The target was the bacterial Activator of Hsp90 ATPase homologue 1/2-like C-terminal domain-containing protein.

Target sequence: MSEFEIVRDYPQPRARVWRALTDPALVPRWTSTGRGGRPEGFATEVGTKFRFVGKPVPGWDGIVRCEILAADAPGLLSFSWRNQETDPPSTVTYHLTESGTGTRLTYRHTGFRGAGGFVMSRLLHRVRRRMLTEGLPGVLAETDW

Starting minibinder sequence: DYDYLLYILDFVFEDDPEAKKFVRKLLSDLENDDFFRKIDFEKSYKQFKETYDDDDDEYNLSMFAFFMFRELFKYFERKR

In silico complex, binder last:
């Protein structure tokens, strides 16, 4: 199985980073070009089924289907990820640890299967790295929340 | 239309030579597949852009590549 990991340090404390990662009003601001999928039905209780609702494209309704697998705010969130109901799920994990007065985020996406999974993992790695290095820092620095 | 696909791959994986090499090898196995050869990738991308309104061409091509590969791999899993 294929996987990727991104490690980033942010100057903000864990509570602020946690909120940016989990608040439905904030998540779309750092995913994509600020028009990322809006989380619907999100809660941090294990077993909660939620979804990211984005723009539909040919072959996909724009919905990522998720289920909370683990949660321990503000340091751990893990959820399953599938683009179609019939896809085998992959797993996203956020780990937030203190790094000085700031936060170290370890973002891991695991469980990509086969040759298709390898290609998907490399494309998602590229997209997610841009979100975490460009989008999220900008949102964290905003003063309107 | 295989040439348009190669254009997309060269652009999307410009900074990822391992992924680019892997995908090119995988697609060489599909080069003579009758269904694969009939796919009009340029038309498919134009249709994608009509519904996916993002100003960033790098992002648009990456998202198209993502969904295109997912559908192509589903096709080959069903044939096995």
């Amino acid at each position: 199985m294929s996987e990727f990991e991104i490690v980033r340090d942010y100057p903000q404390p864990r509570a602020r980073v946690w909120r940016a990662l989990t608040d439905p009003a904030l998540v779309p601001r750092w995913t994509s070009t600020g028009r990322g999928g809006r989380p619907e039905g999100f809660a941090t209780e294990v077993g909660t089924k939620f979804r990211f609702v984005g723009k539909p494209v040919p072959g996909w309704d724009g919905i990522v289907r998720c289920e909370i697998l683990a949660a321990d705010a503000p340091g751990l969130l893990s959820f399953s990820w599938r683009n179609q109901e019939t896809d085998p799920p992959s797993t996203v994990t956020y780990h937030l640890t203190e790094s000085g007065t700031g936060t170290r985020l370890t973002y891991r996406h695991t469980g990509f299967r086969g040759a298709g999974g390898f290609v998907m993992s490399r494309l998602l790695h590229r997209v997610r790295r841009r979100m975490l290095t460009e989008g999220l820092p900008g949102v964290l620095a905003e003063t309107d929340w | 239309d295989y040439d348009y696909l190669l254009y997309i791959l060269d652009f999307v994986f410009e900074d990822d030579p391992e992924a680019k090499k892997f995908v090119r090898k995988l697609l060489s196995d599909l080069e003579n597949d009758d269904f694969f050869r009939k796919i009009d990738f340029e038309k498919s991308y134009k249709q994608f852009k009509e519904t996916y309104d993002d100003d960033d061409d790098e992002y648009n091509l990456s998202m198209f590549a993502f969904f295109m590969f997912r559908e192509l791999f589903k096709y080959f899993e069903r044939k096995r």

All structures and binding outcomes here were computed, and none was measured experimentally.

## Step 1: positions 22 and 69

Phe22Asp/Phe69Arg replaced two helical binder residues: Phe22 lay against target Ala115, Phe118 and Val119, and Phe69 against target Val119 and Leu123. As a result, predicted affinity fell sharply, and the edits were dropped. The variant could not be placed reliably on the target. Charges probably suited this hydrophobic helix face poorly, since burying them strips away water without supplying a partner.

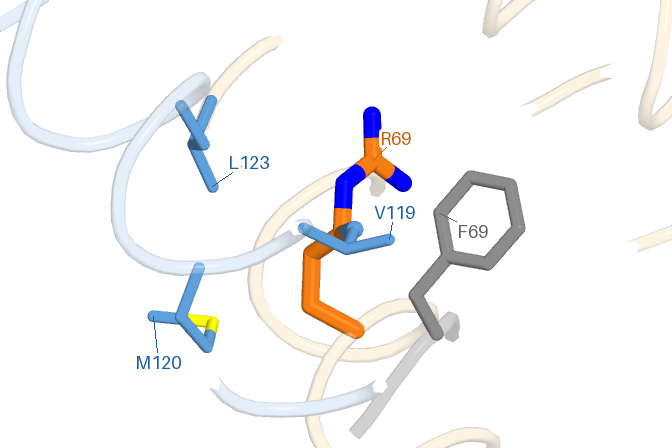
Phe69Arg is shown near target Val119, Met120 and Leu123, with the old side chain gray, the new one orange and target residues blue. In every panel, a dashed line is a polar contact in that particular model; only those that persist from model to model count as bonds in the text.

## Step 2: positions 58, 67 and 74

In Glu58Ala/Phe67Tyr/Lys74His, binder Glu58 had formed a salt bridge with target Arg126, Phe67 had touched target Val57 and Trp60, and Lys74 had grazed target Gln84. The predicted direction of binding was downward, so the starting design stayed. No dependable complex emerged. Alanine could not sustain the salt bridge, a plausible but unisolated cause.

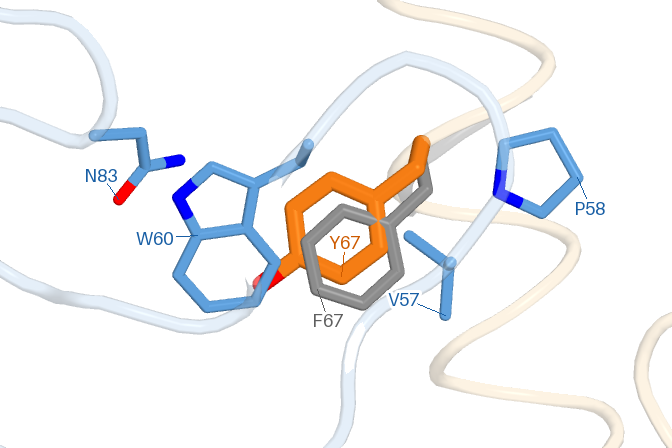
Phe67Tyr is shown with target Val57, Pro58, Trp60 and Asn83.

## Step 3: positions 48, 51, 58 and 66

Phe48Tyr/Thr51Ile/Glu58Asp/Phe66Ile involved two binder helices. Phe48 had touched target Val57, Thr51 had skimmed the same loop, Glu58 had paired with target Arg126, and Phe66 had met target Asn83, Met120 and Leu124. Following these edits, the binder was predicted to bind much more strongly and became the best design so far.

Tyr48 kept its contact, while Ile51 rested on target Lys55 and Val57 and made a backbone hydrogen bond to Lys55. Asp58 bridged target Arg126 and Arg130, and Ile66 settled against target Leu123, Leu124 and Val127. Closer hydrophobic fit and fuller charge pairing may both have contributed.

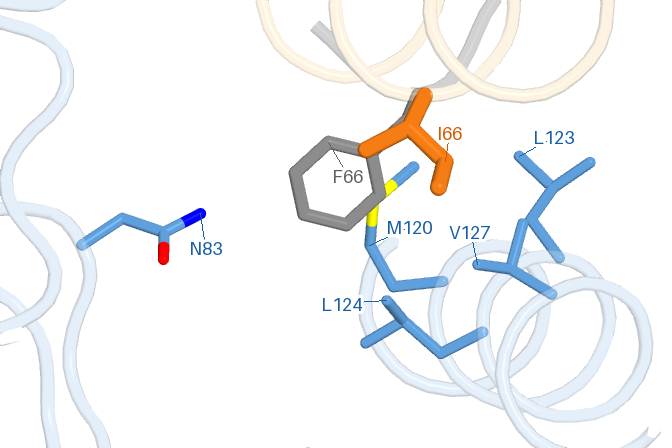
Phe66Ile is shown with target Asn83, Met120, Leu123, Leu124 and Val127.

## Step 4: positions 16, 48 and 66

Asp16Trp/Tyr48Trp/Ile66Trp put tryptophan where the binder's loop residue Asp16 had paired with target Arg122, Tyr48 had touched target Val57, and Ile66 had met target Leu123, Leu124 and Val127. Predicted affinity decreased greatly, and the variant was discarded. Its position on the target was uncertain. The large rings may have crowded the interface, besides removing an acidic partner for Arg122.

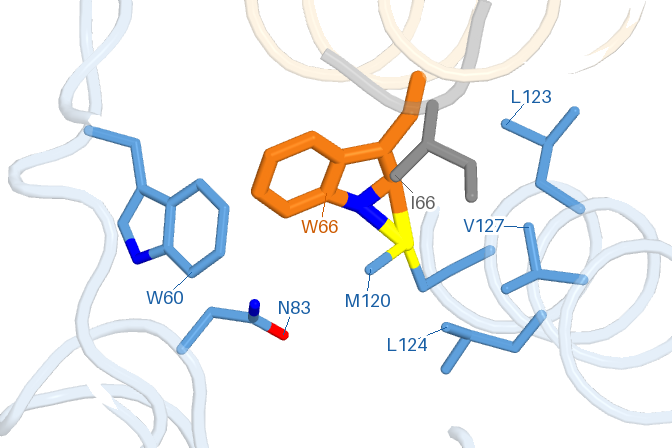
Ile66Trp is shown among target Trp60, Met120, Leu123, Leu124 and Val127.

## Step 5: positions 13 and 18

Phe13Tyr/Glu18Lys changed the binder's first two helices, where Phe13 had touched target Leu123 and Glu18 had formed a salt bridge with target Arg122. Modelled binding moved steeply downward, and neither edit was kept. No binding arrangement was trustworthy. Lysine may have repelled Arg122, or the tyrosine hydroxyl may have been awkward in nonpolar surroundings.

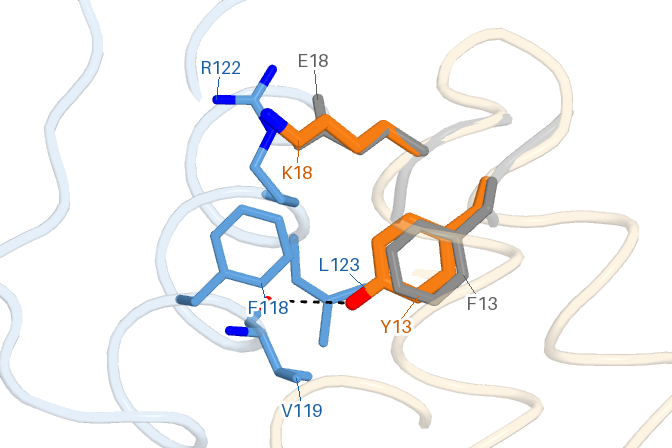
Phe13Tyr/Glu18Lys is shown with target Phe118, Val119, Arg122 and Leu123.

## Step 6: positions 59 and 69

Tyr59Val/Phe69Ile removed two rings from the binder's last helix. Tyr59 had lain against target Ser32, Thr33 and Met131, and Phe69 against target Val119, Met120 and Leu123. Afterward, the binder was predicted to bind much more weakly, and the step 3 design remained. The complex was not reliably modelled. Valine may have been too short to cover tyrosine's partners, though the edits were not separated.

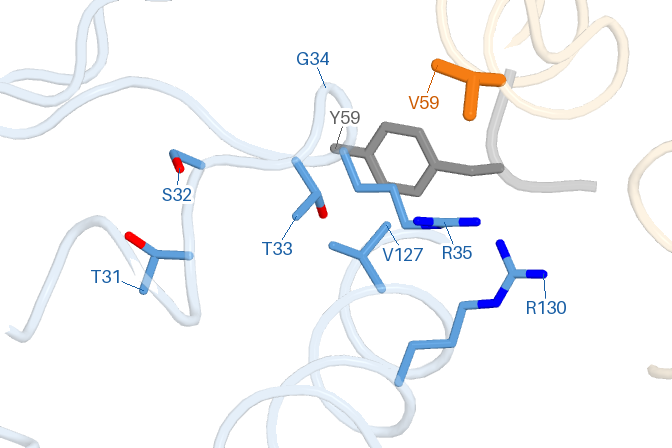
Tyr59Val is shown with target Ser32, Thr33, Val127 and Arg130.

## Step 7: positions 55 and 71

Asp55Tyr/Glu71Thr altered the binder's loop residue Asp55, which had brushed target Arg35, and helical Glu71, which had touched target Gly59. Predicted affinity roughly held, and the edits were not adopted. Tyr55 lay against target Thr33 and hydrogen-bonded to the backbone of target Trp30, but Thr71 only grazed Gly59 and binder Ile51 lost its backbone hydrogen bond. Gains and losses apparently balanced.

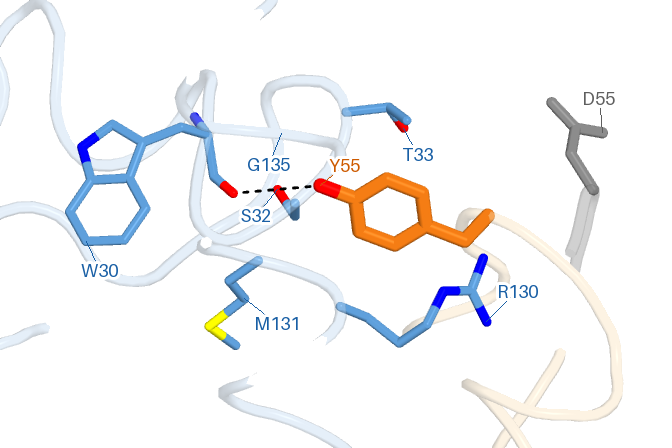
Asp55Tyr is shown near target Trp30, Ser32 and Thr33, with the old binder laid onto the new pose.

## Step 8: positions 16 and 67

Before Asp16Glu/Phe67Asn, binder Asp16 had paired with target Arg122, and Phe67 had touched target Val57 and Pro58. The predicted direction was upward, making this the best design so far. Glu16 preserved the salt bridge, and Asn67 kept only Val57. Binder Phe13, Ala19 and Phe73 gained contacts along the target's hydrophobic helix, while other contacts, including binder Glu18's salt bridge, lapsed. The longer acid may have allowed better seating, but the contacts gave no clear explanation.

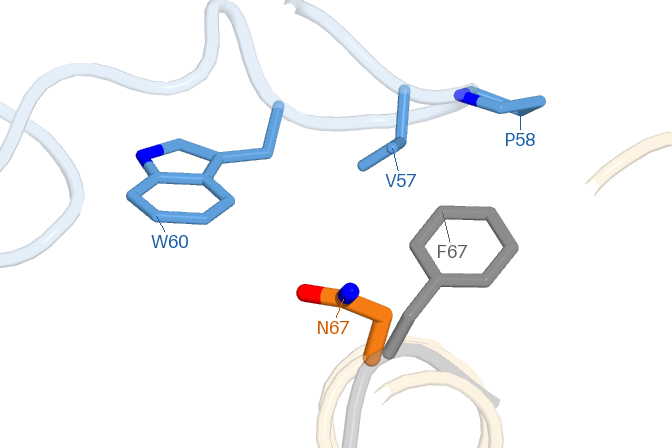
Phe67Asn is shown with target Val57, Pro58 and Trp60.

## Step 9: positions 13 and 55

Phe13Leu/Asp55Glu replaced binder Phe13, which had touched target Val119 and Leu123, and Asp55, which had no lasting partner. Following these edits, the binder was predicted to bind more strongly, and both were carried forward. Leu13 retained Leu123, and Glu55 just reached target Thr33. Binder Ala19 and Phe69 gained contact with Val119 as Phe73 lost it, suggesting that the smaller leucine let neighboring side chains resettle.

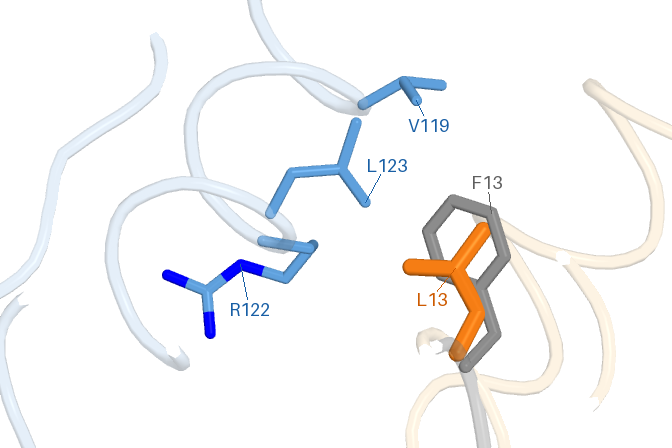
Phe13Leu is shown with target Val119, Arg122 and Leu123.

## Step 10: positions 11, 56 and 60

In Phe11Glu/Asp56Ser/Asn60Val, binder Phe11 had grazed target Arg126, and Asn60 had made no regular contact. Asp56 had paired with target Arg130 but also sat close to the like charge of target Glu134. As a result of the edits, predicted affinity increased, and this became the best design so far.

Glu11 only brushed Arg126, and Ser56 and Val60 had no consistent partners. Elsewhere, binder Gln47 and Tyr48 engaged target Pro58, with Tyr48 hydrogen-bonding to its backbone. Relief of repulsion and a better hold on that loop may have outweighed the lost salt bridge.

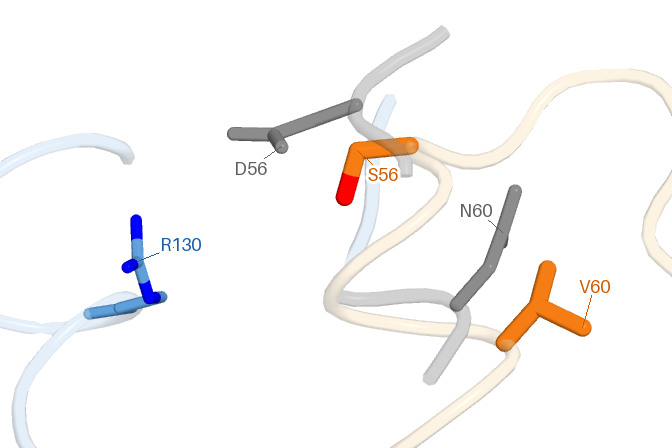
Asp56Ser/Asn60Val is shown with target Arg130.

## Step 11: positions 22, 38 and 69

Phe22Ile/Lys38Asn/Phe69Val changed binder Phe22, against target Ala115 and Val119; Lys38, without a regular target contact; and Phe69, against target Gly116, Val119, Met120 and Leu123. Modelled binding moved upward, and this became the best design so far. Ile22 added target Phe118 to its contacts, Val69 kept Val119 and Leu123, and Asn38 stayed unengaged. Compact side chains may have fitted the helix face better. Since isoleucine at 69 had accompanied a loss in step 6, smaller size alone was no guarantee.

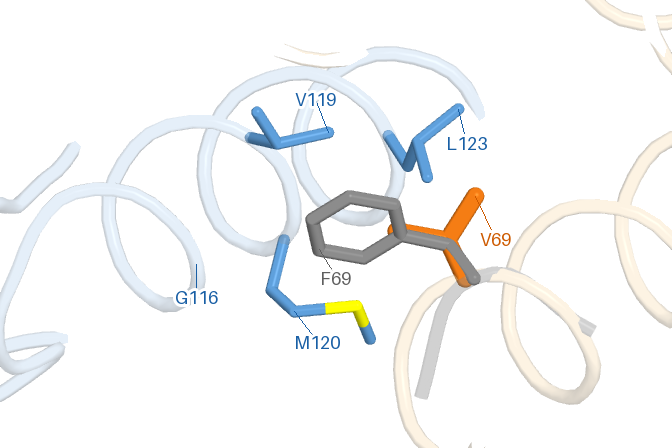
Phe69Val is shown with target Gly116, Val119, Met120 and Leu123.

## Step 12: positions 51, 55 and 66

Before Ile51Leu/Glu55Gly/Ile66Phe, binder Ile51 had held target Lys55 and Val57, Glu55 had hydrogen-bonded to target Thr33, and Ile66 had touched target Met120, Leu123 and Leu124. Following the edits, predicted binding was far weaker, and they were dropped. Leu51 made only glancing contact and lost the backbone hydrogen bond to Lys55, Gly55 disengaged, and Phe66 missed Leu124. Loosening several sites together probably explained the decline.

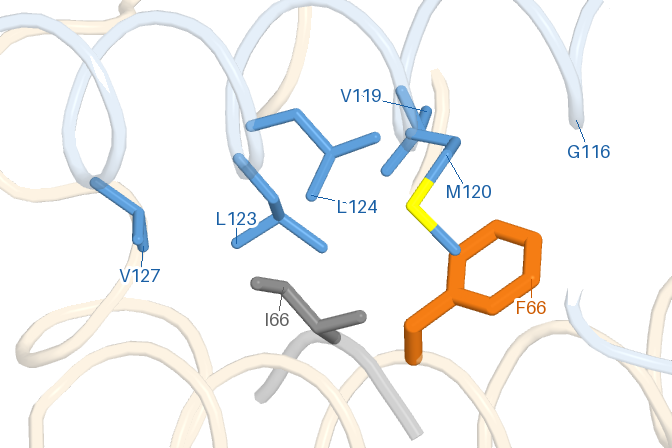
Ile66Phe is shown with target Met120, Leu123, Leu124 and Val127.

## Step 13: positions 16, 58 and 62

Glu16Asp/Asp58Glu/Ser62Thr concerned the binder's contacts with target arginines: Glu16 with Arg122, Asp58 with Arg126 and Arg130, and Ser62, through a hydrogen bond, with Arg126. Predicted affinity decreased, and the step 11 design stayed. Asp16 kept its salt bridge, but Glu58 paired only with Arg130, and Thr62 traded the hydrogen bond for contact with target Val127. Arg126 thus lost polar partners, a possible cost of these conservative edits.

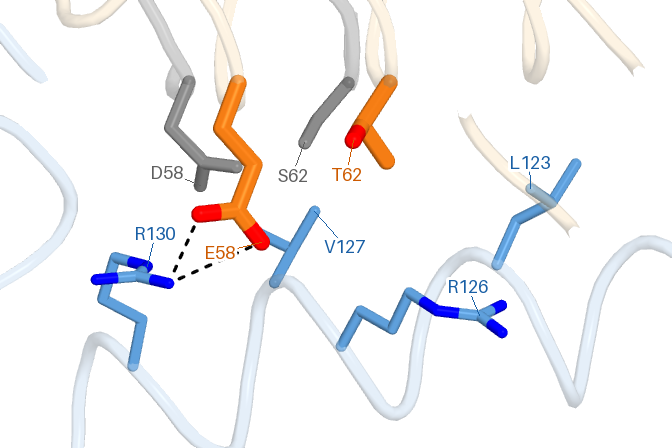
Asp58Glu/Ser62Thr is shown with target Leu123, Arg126, Val127 and Arg130.

## Step 14: positions 52 and 74

Tyr52Trp/Lys74Arg replaced binder Tyr52, which had touched target Lys55 and Val57, and Lys74, which had bonded to target Gln84 and Asp87. Modelled binding showed no clear movement, and the edits were not retained. Trp52 exchanged Lys55 for target Trp60, while Arg74 kept the Asp87 salt bridge and hydrogen-bonded to target Thr86. Preserving aromatic character and positive charge seemed sufficient here.

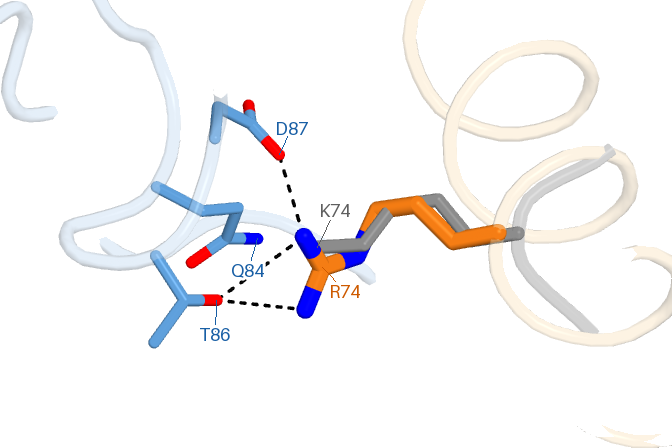
Lys74Arg is shown with target Gln84, Thr86 and Asp87.

## Step 15: positions 22, 48 and 62

In Ile22Leu/Tyr48Met/Ser62Val, binder Ile22 had touched target Ala115, Phe118 and Val119, Tyr48 had held the target's Val57–Pro58 loop, and Ser62 had hydrogen-bonded to target Arg126. Afterward, the binder was expected to bind much more weakly, and the variant was set aside. It could not be positioned with confidence. The loss of both hydroxyl groups may have mattered, as may leucine's different branching.

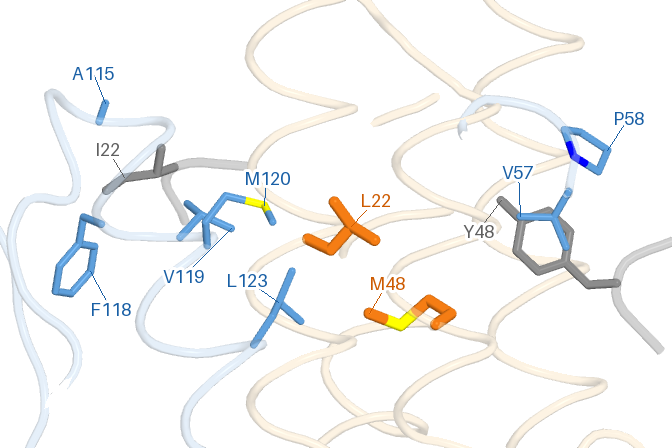
Ile22Leu/Tyr48Met is shown near target Val57, Pro58, Phe118 and Val119, with the variant laid onto the earlier design's pose.

## Step 16: positions 48, 51, 58 and 67

Tyr48Phe/Ile51Thr/Asp58Glu/Asn67Pro changed binder Tyr48 and Ile51, on the target's Lys55–Pro58 stretch; Asp58, paired with target Arg126 and Arg130; and Asn67, against target Trp60. As a result, predicted affinity dropped sharply, and none was kept. Phe48 lost the hydrogen bond to Pro58, Thr51 left Val57 and bonded to target Arg35 and Lys55, and Glu58 lost Arg130. Pro67 touched Val57 and Trp60, but proline lacks a backbone amide hydrogen and may have distorted the binder's last helix.

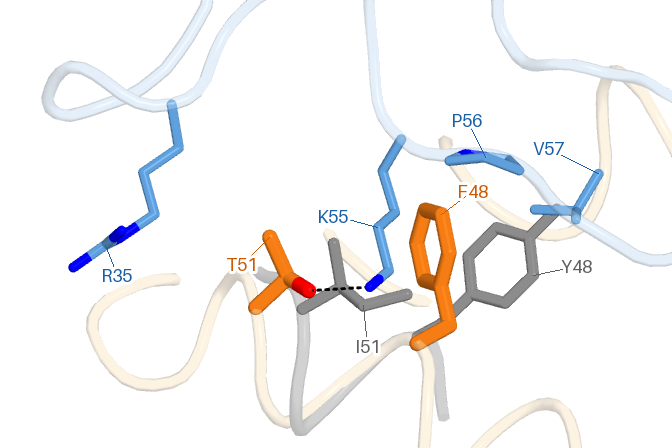
Tyr48Phe/Ile51Thr is shown near target Arg35, Lys55, Pro56 and Val57, with the old binder laid onto the new pose.

## Step 17: positions 12 and 16

Before Val12Tyr/Glu16Trp, binder Val12 had touched target Leu123 and made a backbone hydrogen bond to target Arg126, while Glu16 had paired with target Arg122. The predicted direction was downward, and the edits were discarded. Tyr12 still touched Arg126 but lost Leu123 and the hydrogen bond. Trp16 lay against both arginines, which apparently did not compensate for the missing salt bridge.

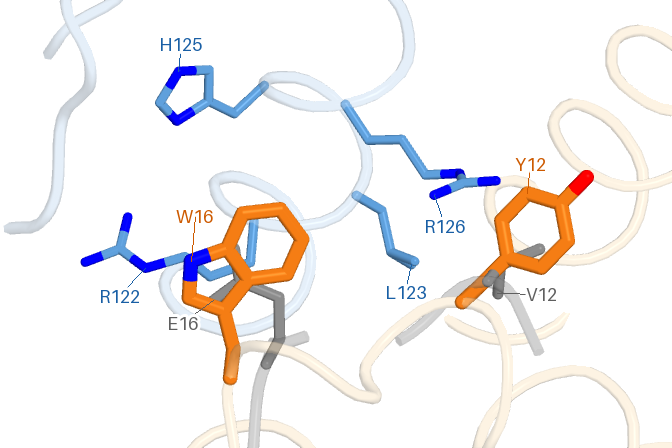
Val12Tyr/Glu16Trp is shown with target Arg122, Leu123, His125 and Arg126.

## Step 18: positions 12, 18 and 58

Val12Leu/Glu18Met/Asp58Asn replaced binder Val12, against target Leu123 and Arg126; Glu18, against target Phe118; and Asp58, paired with target Arg126 and Arg130. Following these edits, the binder was predicted to bind about as strongly as before, and they were not adopted. Leu12 and Met18 kept the same neighbors, and Asn58 hydrogen-bonded to Arg130. Position 58's salt bridges and the hydrogen bonds from binder positions 12 and 62 to Arg126 disappeared, so none seemed indispensable. New contacts, binder Leu9 with Leu123 and Val69 with target Met120, may have compensated.

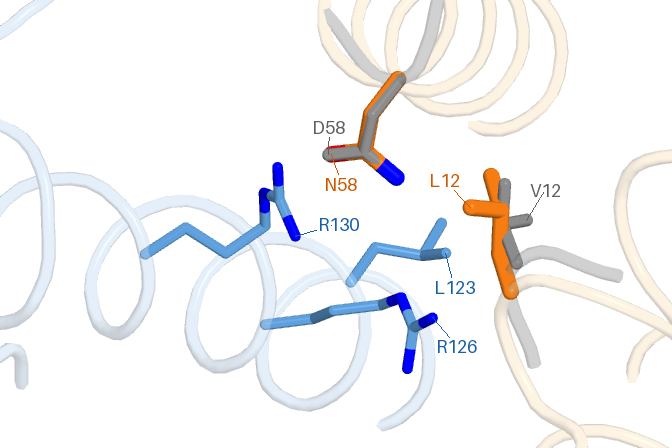
Val12Leu/Asp58Asn is shown with target Leu123, Arg126 and Arg130.

## What the predictions favored

The best design overall came from step 11 and combined the edits of steps 3, 8, 9, 10 and 11. It had a confidently modelled interface and was predicted to bind far better than the starting design.

Final sequence: DYDYLLYILDEVLEDEPEAKKIVRKLLSDLENDDFFRNIDFEKSYKQYKEIYDDESDDYVLSMFAINMVRELFKYFERKR

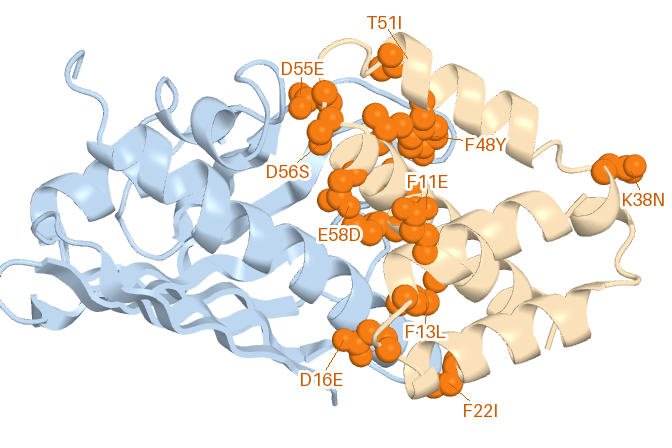
The final complex is shown with the target pale blue, the binder pale orange and side chains differing from the start as orange spheres.

Because edits always came in groups, individual preferences remained inferences. Against the target's hydrophobic helix face, from Ala115 to Leu124, the predictions favored compact nonpolar side chains at binder Val12, Leu13, Ile22, Ile66 and Val69, alongside the unchanged Phe73. Around that face, they favored an acid at binder position 16 for target Arg122, and a short polar residue at 58, aspartate or asparagine, for target Arg130. Binder Ser62 supplied a hydrogen bond to target Arg126.

On the target's loops, the favored arrangement placed binder Tyr48 and Ile51 against Lys55–Pro58, Glu55 and Tyr59 against Ser32–Thr33, and a positive residue at 74 opposite Asp87, with an aromatic residue at binder position 52. The predictions argued against charges at binder positions 22 and 69, large rings at 66, tryptophan at 16, lysine at 18, proline at 67, and removal of the hydroxyl-bearing tyrosine at 48.